Side-chain swaps in a minibinder for phosphoribosyl-ATP diphosphatase

A surface crowded with lysines and glutamates is an awkward thing to bind. Its charges are already well served by water, and a side chain that pairs with one can easily end up beside another that repels it. That is the problem at this mostly helical site on phosphoribosyl-ATP diphosphatase from Anaeromyxobacter, here faced by an 85-residue minibinder. All structures and binding outcomes below come from computation, and none has been measured.

Target sequence: MADEKFLAQLWAVIESRKADEGAAESYTRKLLGNPSKIRKKVTEEAYEVNEAHQALLDGKDSKDHLAHEAADLVYHLFVLLASADVTPQAVYAELARRHAPRPAGGPGAGETP

Starting binder: SKEEEILARLAILIKRFLKAVSKFKKFARENPSPAGGKEAYRLKRIAIYHFKRVDYYMDMNNLDDDSERGKKLEAIRDDMRKSVQ

Co-folded model of the target and the binder:
Amino acid sequence: MADEKFLAQLWAVIESRKADEGAAESYTRKLLGNPSKIRKKVTEEAYEVNEAHQALLDGKDSKDHLAHEAADLVYHLFVLLASADVTPQAVYAELARRHAPRPAGGPGAGETP
Amino acid sequence: SKEEEILARLAILIKRFLKAVSKFKKFARENPSPAGGKEAYRLKRIAIYHFKRVDYYMDMNNLDDDSERGKKLEAIRDDMRKSVQ
Repeated sequence: MADEKFLAQLWAVIESRKADEGAAESYTRKLLGNPSKIRKKVTEEAYEVNEAHQALLDGKDSKDHLAHEAADLVYHLFVLLASADVTPQAVYAELARRHAPRPAGGPGAGETP
Repeated sequence: SKEEEILARLAILIKRFLKAVSKFKKFARENPSPAGGKEAYRLKRIAIYHFKRVDYYMDMNNLDDDSERGKKLEAIRDDMRKSVQ
């Protein structure tokens, strides 16, 4: 049952950190106030996802660790989006646009992620 | 003072990191074969864990501000980050 509802709940928590006076000392709140730090964290988590993936394939690590790093990347990506007032729905809409049915033989059919 | 306590705690966290990275690098240097790669990776992950504690602590205590001390601590954090990459 960890599905799209959970990601919406995660987003709601991140959004609440923008205005919550009690959240002034939270990690999320500090990130929201520092765009350069958010960008660095996203880059760092992407690097760690890549390393965990290769380590798993090499037999050095576990699926649980890769999932952990992927969750960290999702979290920080959502913080980055929140800092610019871009909703996850905007991301979902762009992905849906790319995968909408298209006429056979048309430009771009089957070429986008 | 509160500032002295914060910096003393940071020093402890950095010392733990330095010990972990020293162990990782020593093992990796002494065991360069693929057979030692899994243990070297495990030790690397331990050093990264300790880096993340320093990183989080500096963020939560605003130790990376624009003061002269903050800039020096940021440079130290960057060196620590590079040492485990």

The binder lays helix 2 along the site, with helix 3 beside it. Each step makes one or more swaps in the parent, meaning the best design so far, and is judged against it.

We begin with Y56R, replacing a helix 2 tyrosine that rests against target Tyr27. The prediction is essentially no net effect on binding, so the parent stays. Arg56 leans on the same tyrosine, which suggests that this contact does not require an aromatic ring.

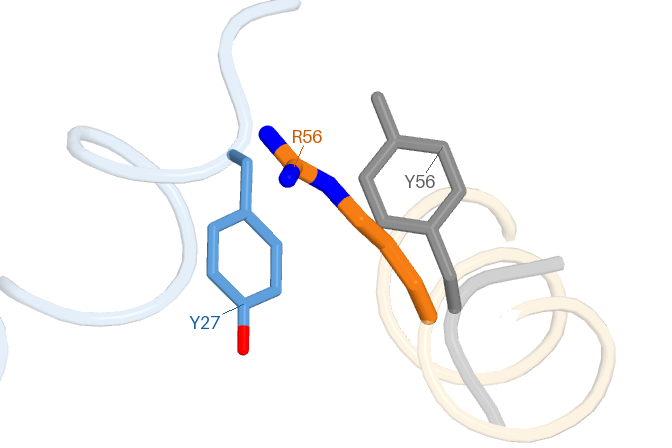
Y56R beside target Tyr27, with the old side chain in gray, the new one in orange and target residues in blue. Here and below, any dashes link polar atoms that lie close in one sampled model; some don't hold up in repeat predictions, and the text doesn't count them.

R81Y replaces a helix 3 arginine that forms a salt bridge with target Glu44. The modelled consequence for complex formation is a gain, and this variant becomes the parent. Tyr81 lies against Glu44 and hydrogen-bonds to target Glu48, which binder Lys52 releases. Binder Asp55 and Glu74 also pick up salt bridges to target Lys37. A ring may seat helix 3 better than a flexible, exposed ion pair does.

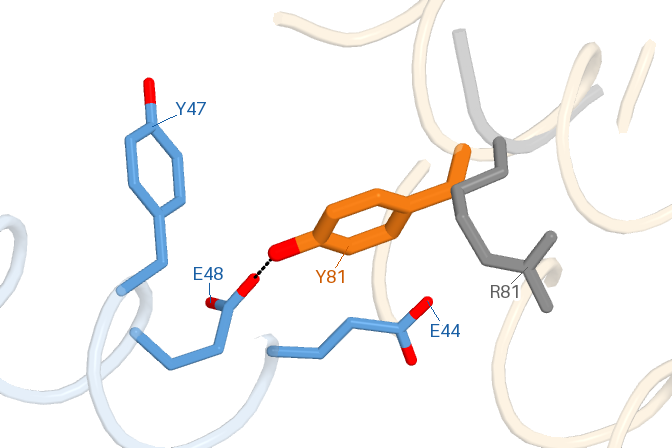
R81Y with target Glu44, Tyr47 and Glu48.

K44A+K52Y exchanges helix 2 lysines that pair with target Glu51 and Glu69, respectively. Introduced into this binder, the swaps are a large predicted setback and are dropped. The variant cannot be placed reliably on the target. Removing positive charge opposite an acidic patch is a plausible cause, though this step cannot divide the blame.

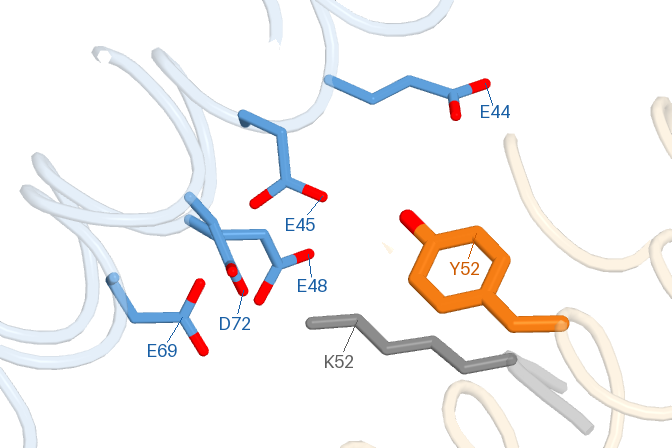
K52Y, overlaid on the parent's pose, with target Glu44, Glu45, Glu48, Glu69 and Asp72.

In G36Q+R77Y, the helix 2 glycine only grazes target Lys60, while the helix 3 arginine pairs with target Glu44 close to Lys37, Lys40 and Lys41. Modelling suggests much looser binding, and the parent stands. Gln36 finds no lasting partner, Tyr77 hydrogen-bonds to target Glu48, and binder Asp59 and Glu74 lose their bridges to target Lys41 and Lys37, respectively. A disturbed charge network may be responsible, but neither swap is isolated.

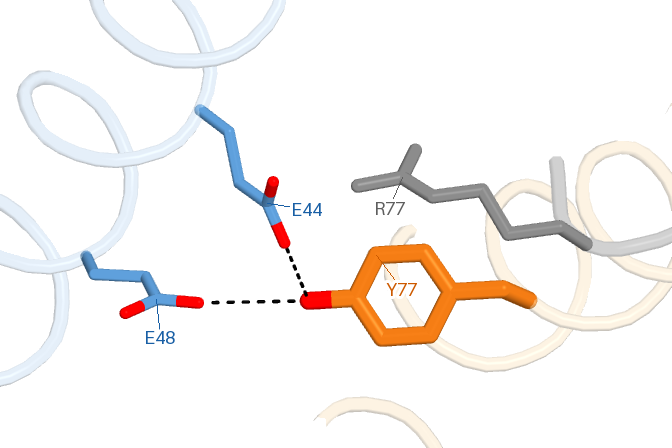
R77Y with target Glu44 and Glu48, the parent overlaid on the variant's pose.

K52H alters only the helix 2 lysine that reaches target Glu69. The variant is expected to fall far short of the parent and is set aside. No dependable binding arrangement emerges. Histidine is shorter and mostly uncharged, so I infer that this position needs lysine's reach, its charge or both.

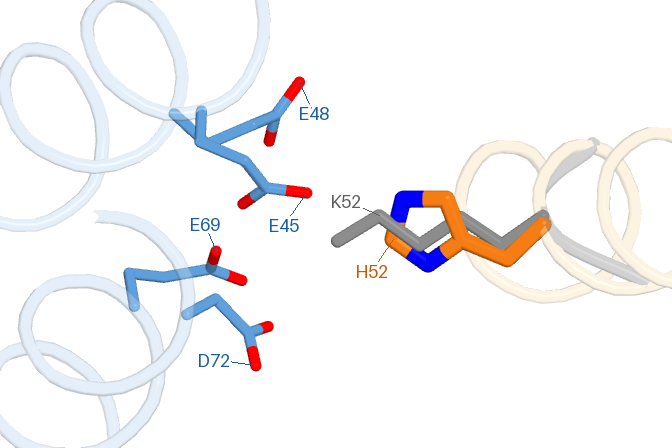
K52H, overlaid on the parent's pose, with target Glu45, Glu48, Glu69 and Asp72.

D59F replaces an aspartate late in helix 2 that touches target Tyr27 and pairs with Lys37 and Lys41. The computed verdict is a much worse binder, which is not kept. Its position is too uncertain to read contacts from. The lost salt bridges could matter, as could the bulk of a rigid ring.

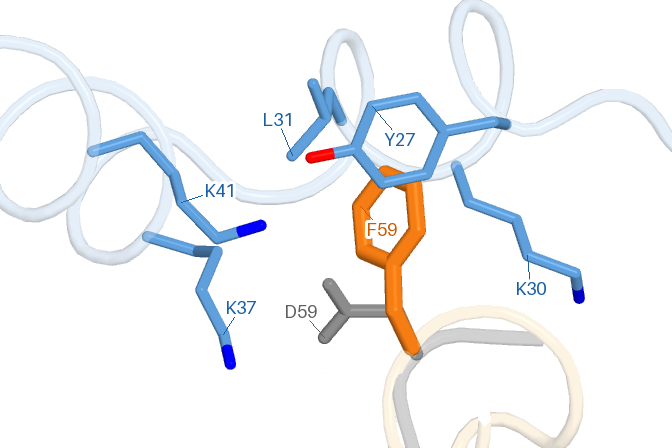
D59F, overlaid on the parent's pose, with target Tyr27, Lys30, Leu31, Lys37 and Lys41.

The binder is next changed by M60E+Y81R. Met60, on helix 2, nestles against target Ser26, Tyr27 and Lys30, and Tyr81 contacts target Glu44 and Glu48. What follows is a severe predicted impairment, so both swaps are discarded. Glu60 makes only a backbone hydrogen bond with Lys30, and Arg81 returns to pairing with Glu44. Both positions trade packing for charge, and the reversal at 81 probably accounts for some of the loss.

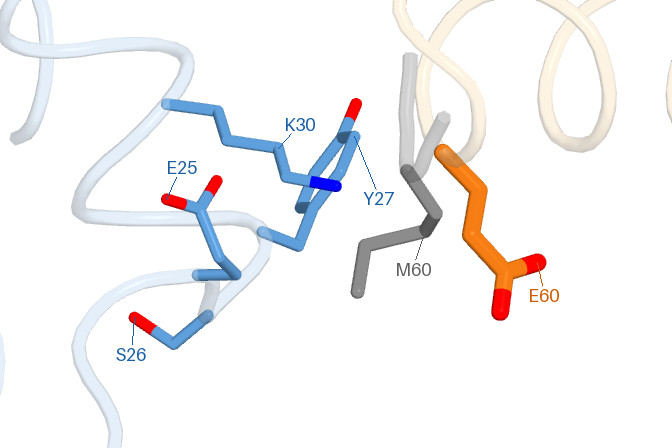
M60E with target Glu25, Ser26, Tyr27 and Lys30.

Y41N+K44H falls early in helix 2. Tyr41 covers target Ala55, Lys60 and Asp61 and hydrogen-bonds to the aspartate, while Lys44 pairs with target Glu51. The computed consequence is a heavy loss of binding, and the parent is retained. The model settles on no convincing complex. Shortening both side chains may unfasten this end of the helix, though their separate effects are unknown.

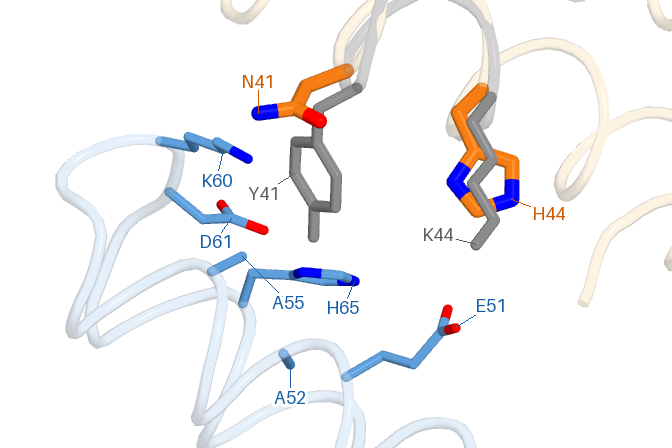
Y41N+K44H, overlaid on the parent's pose, with target Glu51, Ala52, Ala55, Lys60, Asp61 and His65.

I48R+D59L replaces a helix 2 isoleucine that scarcely reaches target Glu48 and Glu51, along with the aspartate paired with target Lys37 and Lys41. Together the swaps are a predicted improvement, and both are carried forward. Arg48 lies along Glu48 and bridges to Glu51, while Leu59 tucks against target Tyr27, Lys30 and Leu31. Binder Lys52 shifts from target Glu69 to Glu48. Either swap could supply the gain. Charge at 59 is evidently dispensable here, so phenylalanine may have failed through its size or shape.

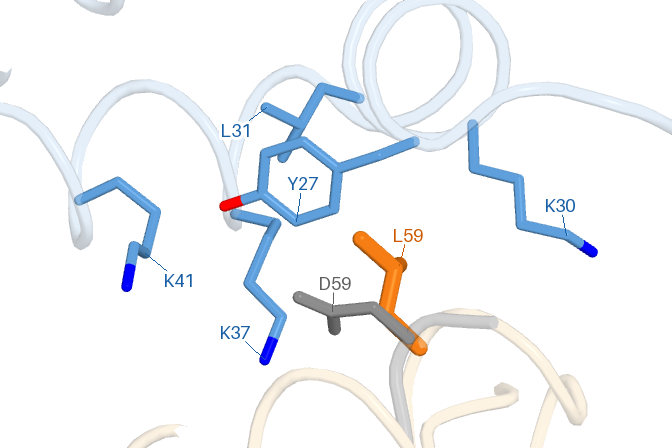
D59L with target Tyr27, Lys30, Leu31, Lys37 and Lys41.

R48F then exchanges that new arginine, with its contacts to target Glu48 and Glu51. The modelled complex suggests looser binding, so Arg48 stays. Phe48 still touches Glu48 but cannot form the bridge to Glu51, and binder Lys52 loses its pairing with target Glu45 and Glu48. Among these glutamates, bulk seems a poor substitute for positive charge.

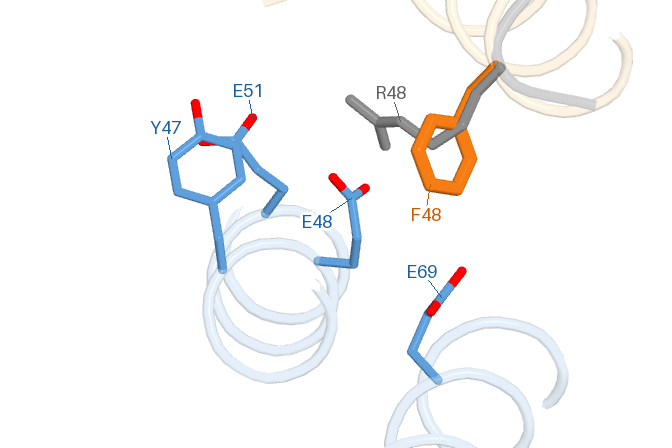
R48F with target Tyr47, Glu48, Glu51 and Glu69.

In D55G+Q85H, the helix 2 aspartate bridges target Lys37 and Lys41 while sitting near Glu44, and the terminal glutamine rests on target Tyr47. The variant is expected to bind far less well than the parent and goes no further. It has no trustworthy placement. Glycine removes the carboxylate and tends to destabilize helices, which makes it my suspect, but His85 cannot be cleared.

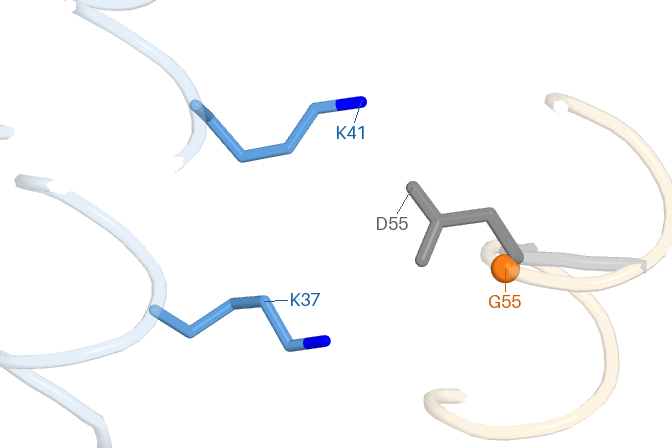
D55G, overlaid on the parent's pose, with target Lys37 and Lys41.

Y56R comes up again in the current parent, where Tyr56 still lies against target Tyr27. The prediction is a better binder, which becomes the parent. Arg56 keeps the Tyr27 contact, and binder Arg77 now presses against target Lys40. These contacts do not clearly explain why a formerly neutral swap helps; presumably it depends on the changes since made at 48, 59 or 81.

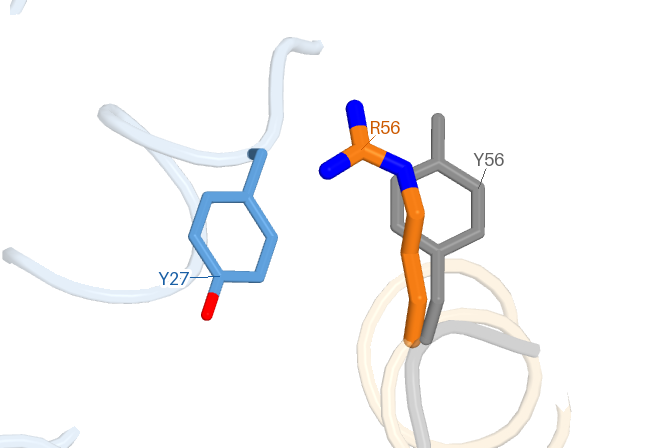
Y56R with target Tyr27.

R45A+N62L changes a helix 2 arginine that pairs with target Asp61 and both touches and hydrogen-bonds to His65, plus a loop asparagine hydrogen-bonded to target Lys30. Predicted binding is impaired, and the parent stays. Neither new residue holds a steady contact, and binder Asp64 loses its hydrogen bond to target Asn34. The likely cost is polar contacts given up for nothing, at either position or both.

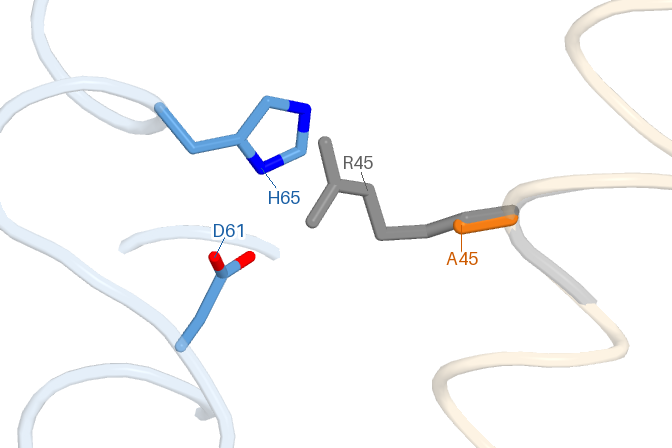
R45A with target Asp61 and His65.

Y81F removes the hydroxyl from the helix 3 tyrosine that lies on target Glu44 and hydrogen-bonds to its backbone and to Glu48. The computed consequence is no appreciable difference, so tyrosine is retained. Phe81 sits against target Glu44 and Tyr47, and binder Lys52 regains target Glu69. The ring probably matters more than the hydroxyl, although the new contacts may be compensating.

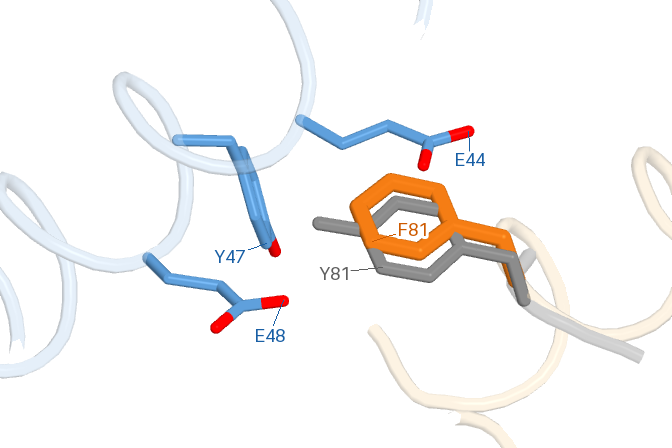
Y81F with target Glu44, Tyr47 and Glu48.

D55Y+Y81N replaces that same tyrosine and the aspartate bridging target Lys37 and Lys41. The pair is a major setback for modelled binding and is dropped. Tyr55 merely leans on Lys41, while Asn81 touches target Tyr47 and makes a backbone hydrogen bond with it. New bridges from binder Asp65 to target Lys37 and Lys40 apparently cannot make up for losing the charge at 55, the ring at 81 or both.

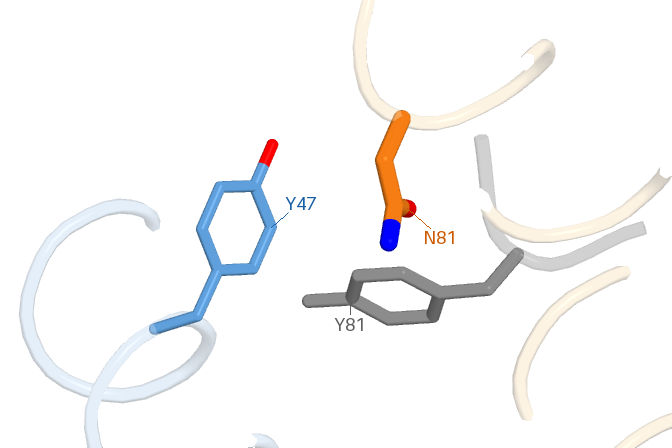
Y81N with target Tyr47, the parent overlaid on the variant's pose.

R77E reverses the charge of the helix 3 arginine that pairs with target Glu44, touches Lys40 and lies near Lys37 and Lys41. The model suggests greatly loosened binding, and Arg77 is kept. Glu77 ends up near target Glu44 and Glu48, and binder Glu74 loses target Lys37, although binder Asp65 and Asp66 gain bridges to Lys37 and Lys40, respectively. Despite the nearby lysines, pairing with Glu44 appears to be what counts, which also fits the earlier Tyr77 variant.

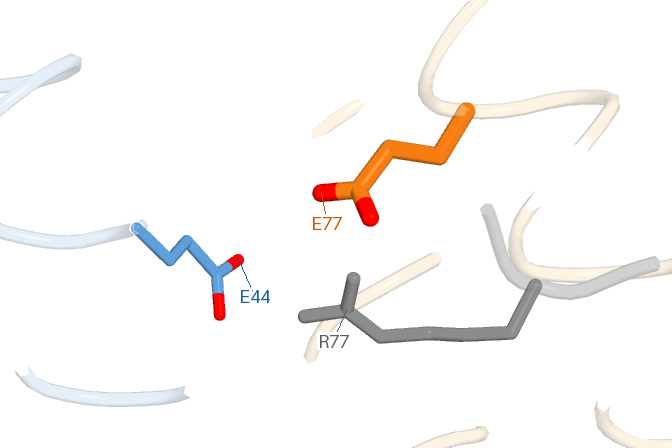
R77E with target Glu44, the parent overlaid on the variant's pose.

The best design in the series carries I48R+Y56R+D59L+R81Y. It is predicted to bind far better than the start, through a confidently modelled interface.

Final binder: SKEEEILARLAILIKRFLKAVSKFKKFARENPSPAGGKEAYRLKRIARYHFKRVDRYMLMNNLDDDSERGKKLEAIRDDMYKSVQ

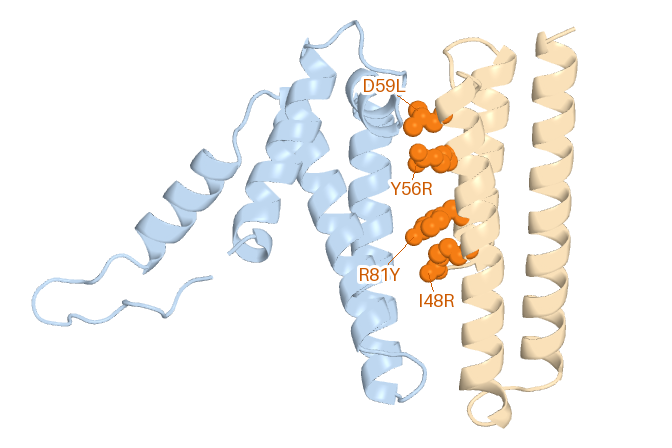
The whole final complex, with the target in pale blue, the binder in pale orange and side chains that differ from the start as orange spheres.

For this target, the predictions favor charges matched patch by patch, with packing at the edges. On helix 2, they favor long cations at 48 and 52, facing target Glu45, Glu48 and Glu51. On helix 3, they favor Arg77 opposite target Glu44 and an aromatic ring at 81, either tyrosine or phenylalanine. Around target Tyr27, the preferred combination is binder Arg56, Leu59 and Met60, although the arginine helps only in the later background and the leucine arrives together with Arg48. Binder Tyr41, Lys44, Arg45, Asp55 and Asn62 also look worth keeping, but like Met60 they are tested only in paired swaps.

The predictions argue against phenylalanine at 48 or 59, histidine at 52 and an acid at 77, and more tentatively against shortening side chains that already reach a partner. A nearby like charge is not by itself grounds for a swap, since the same residue may hold a salt bridge that matters more.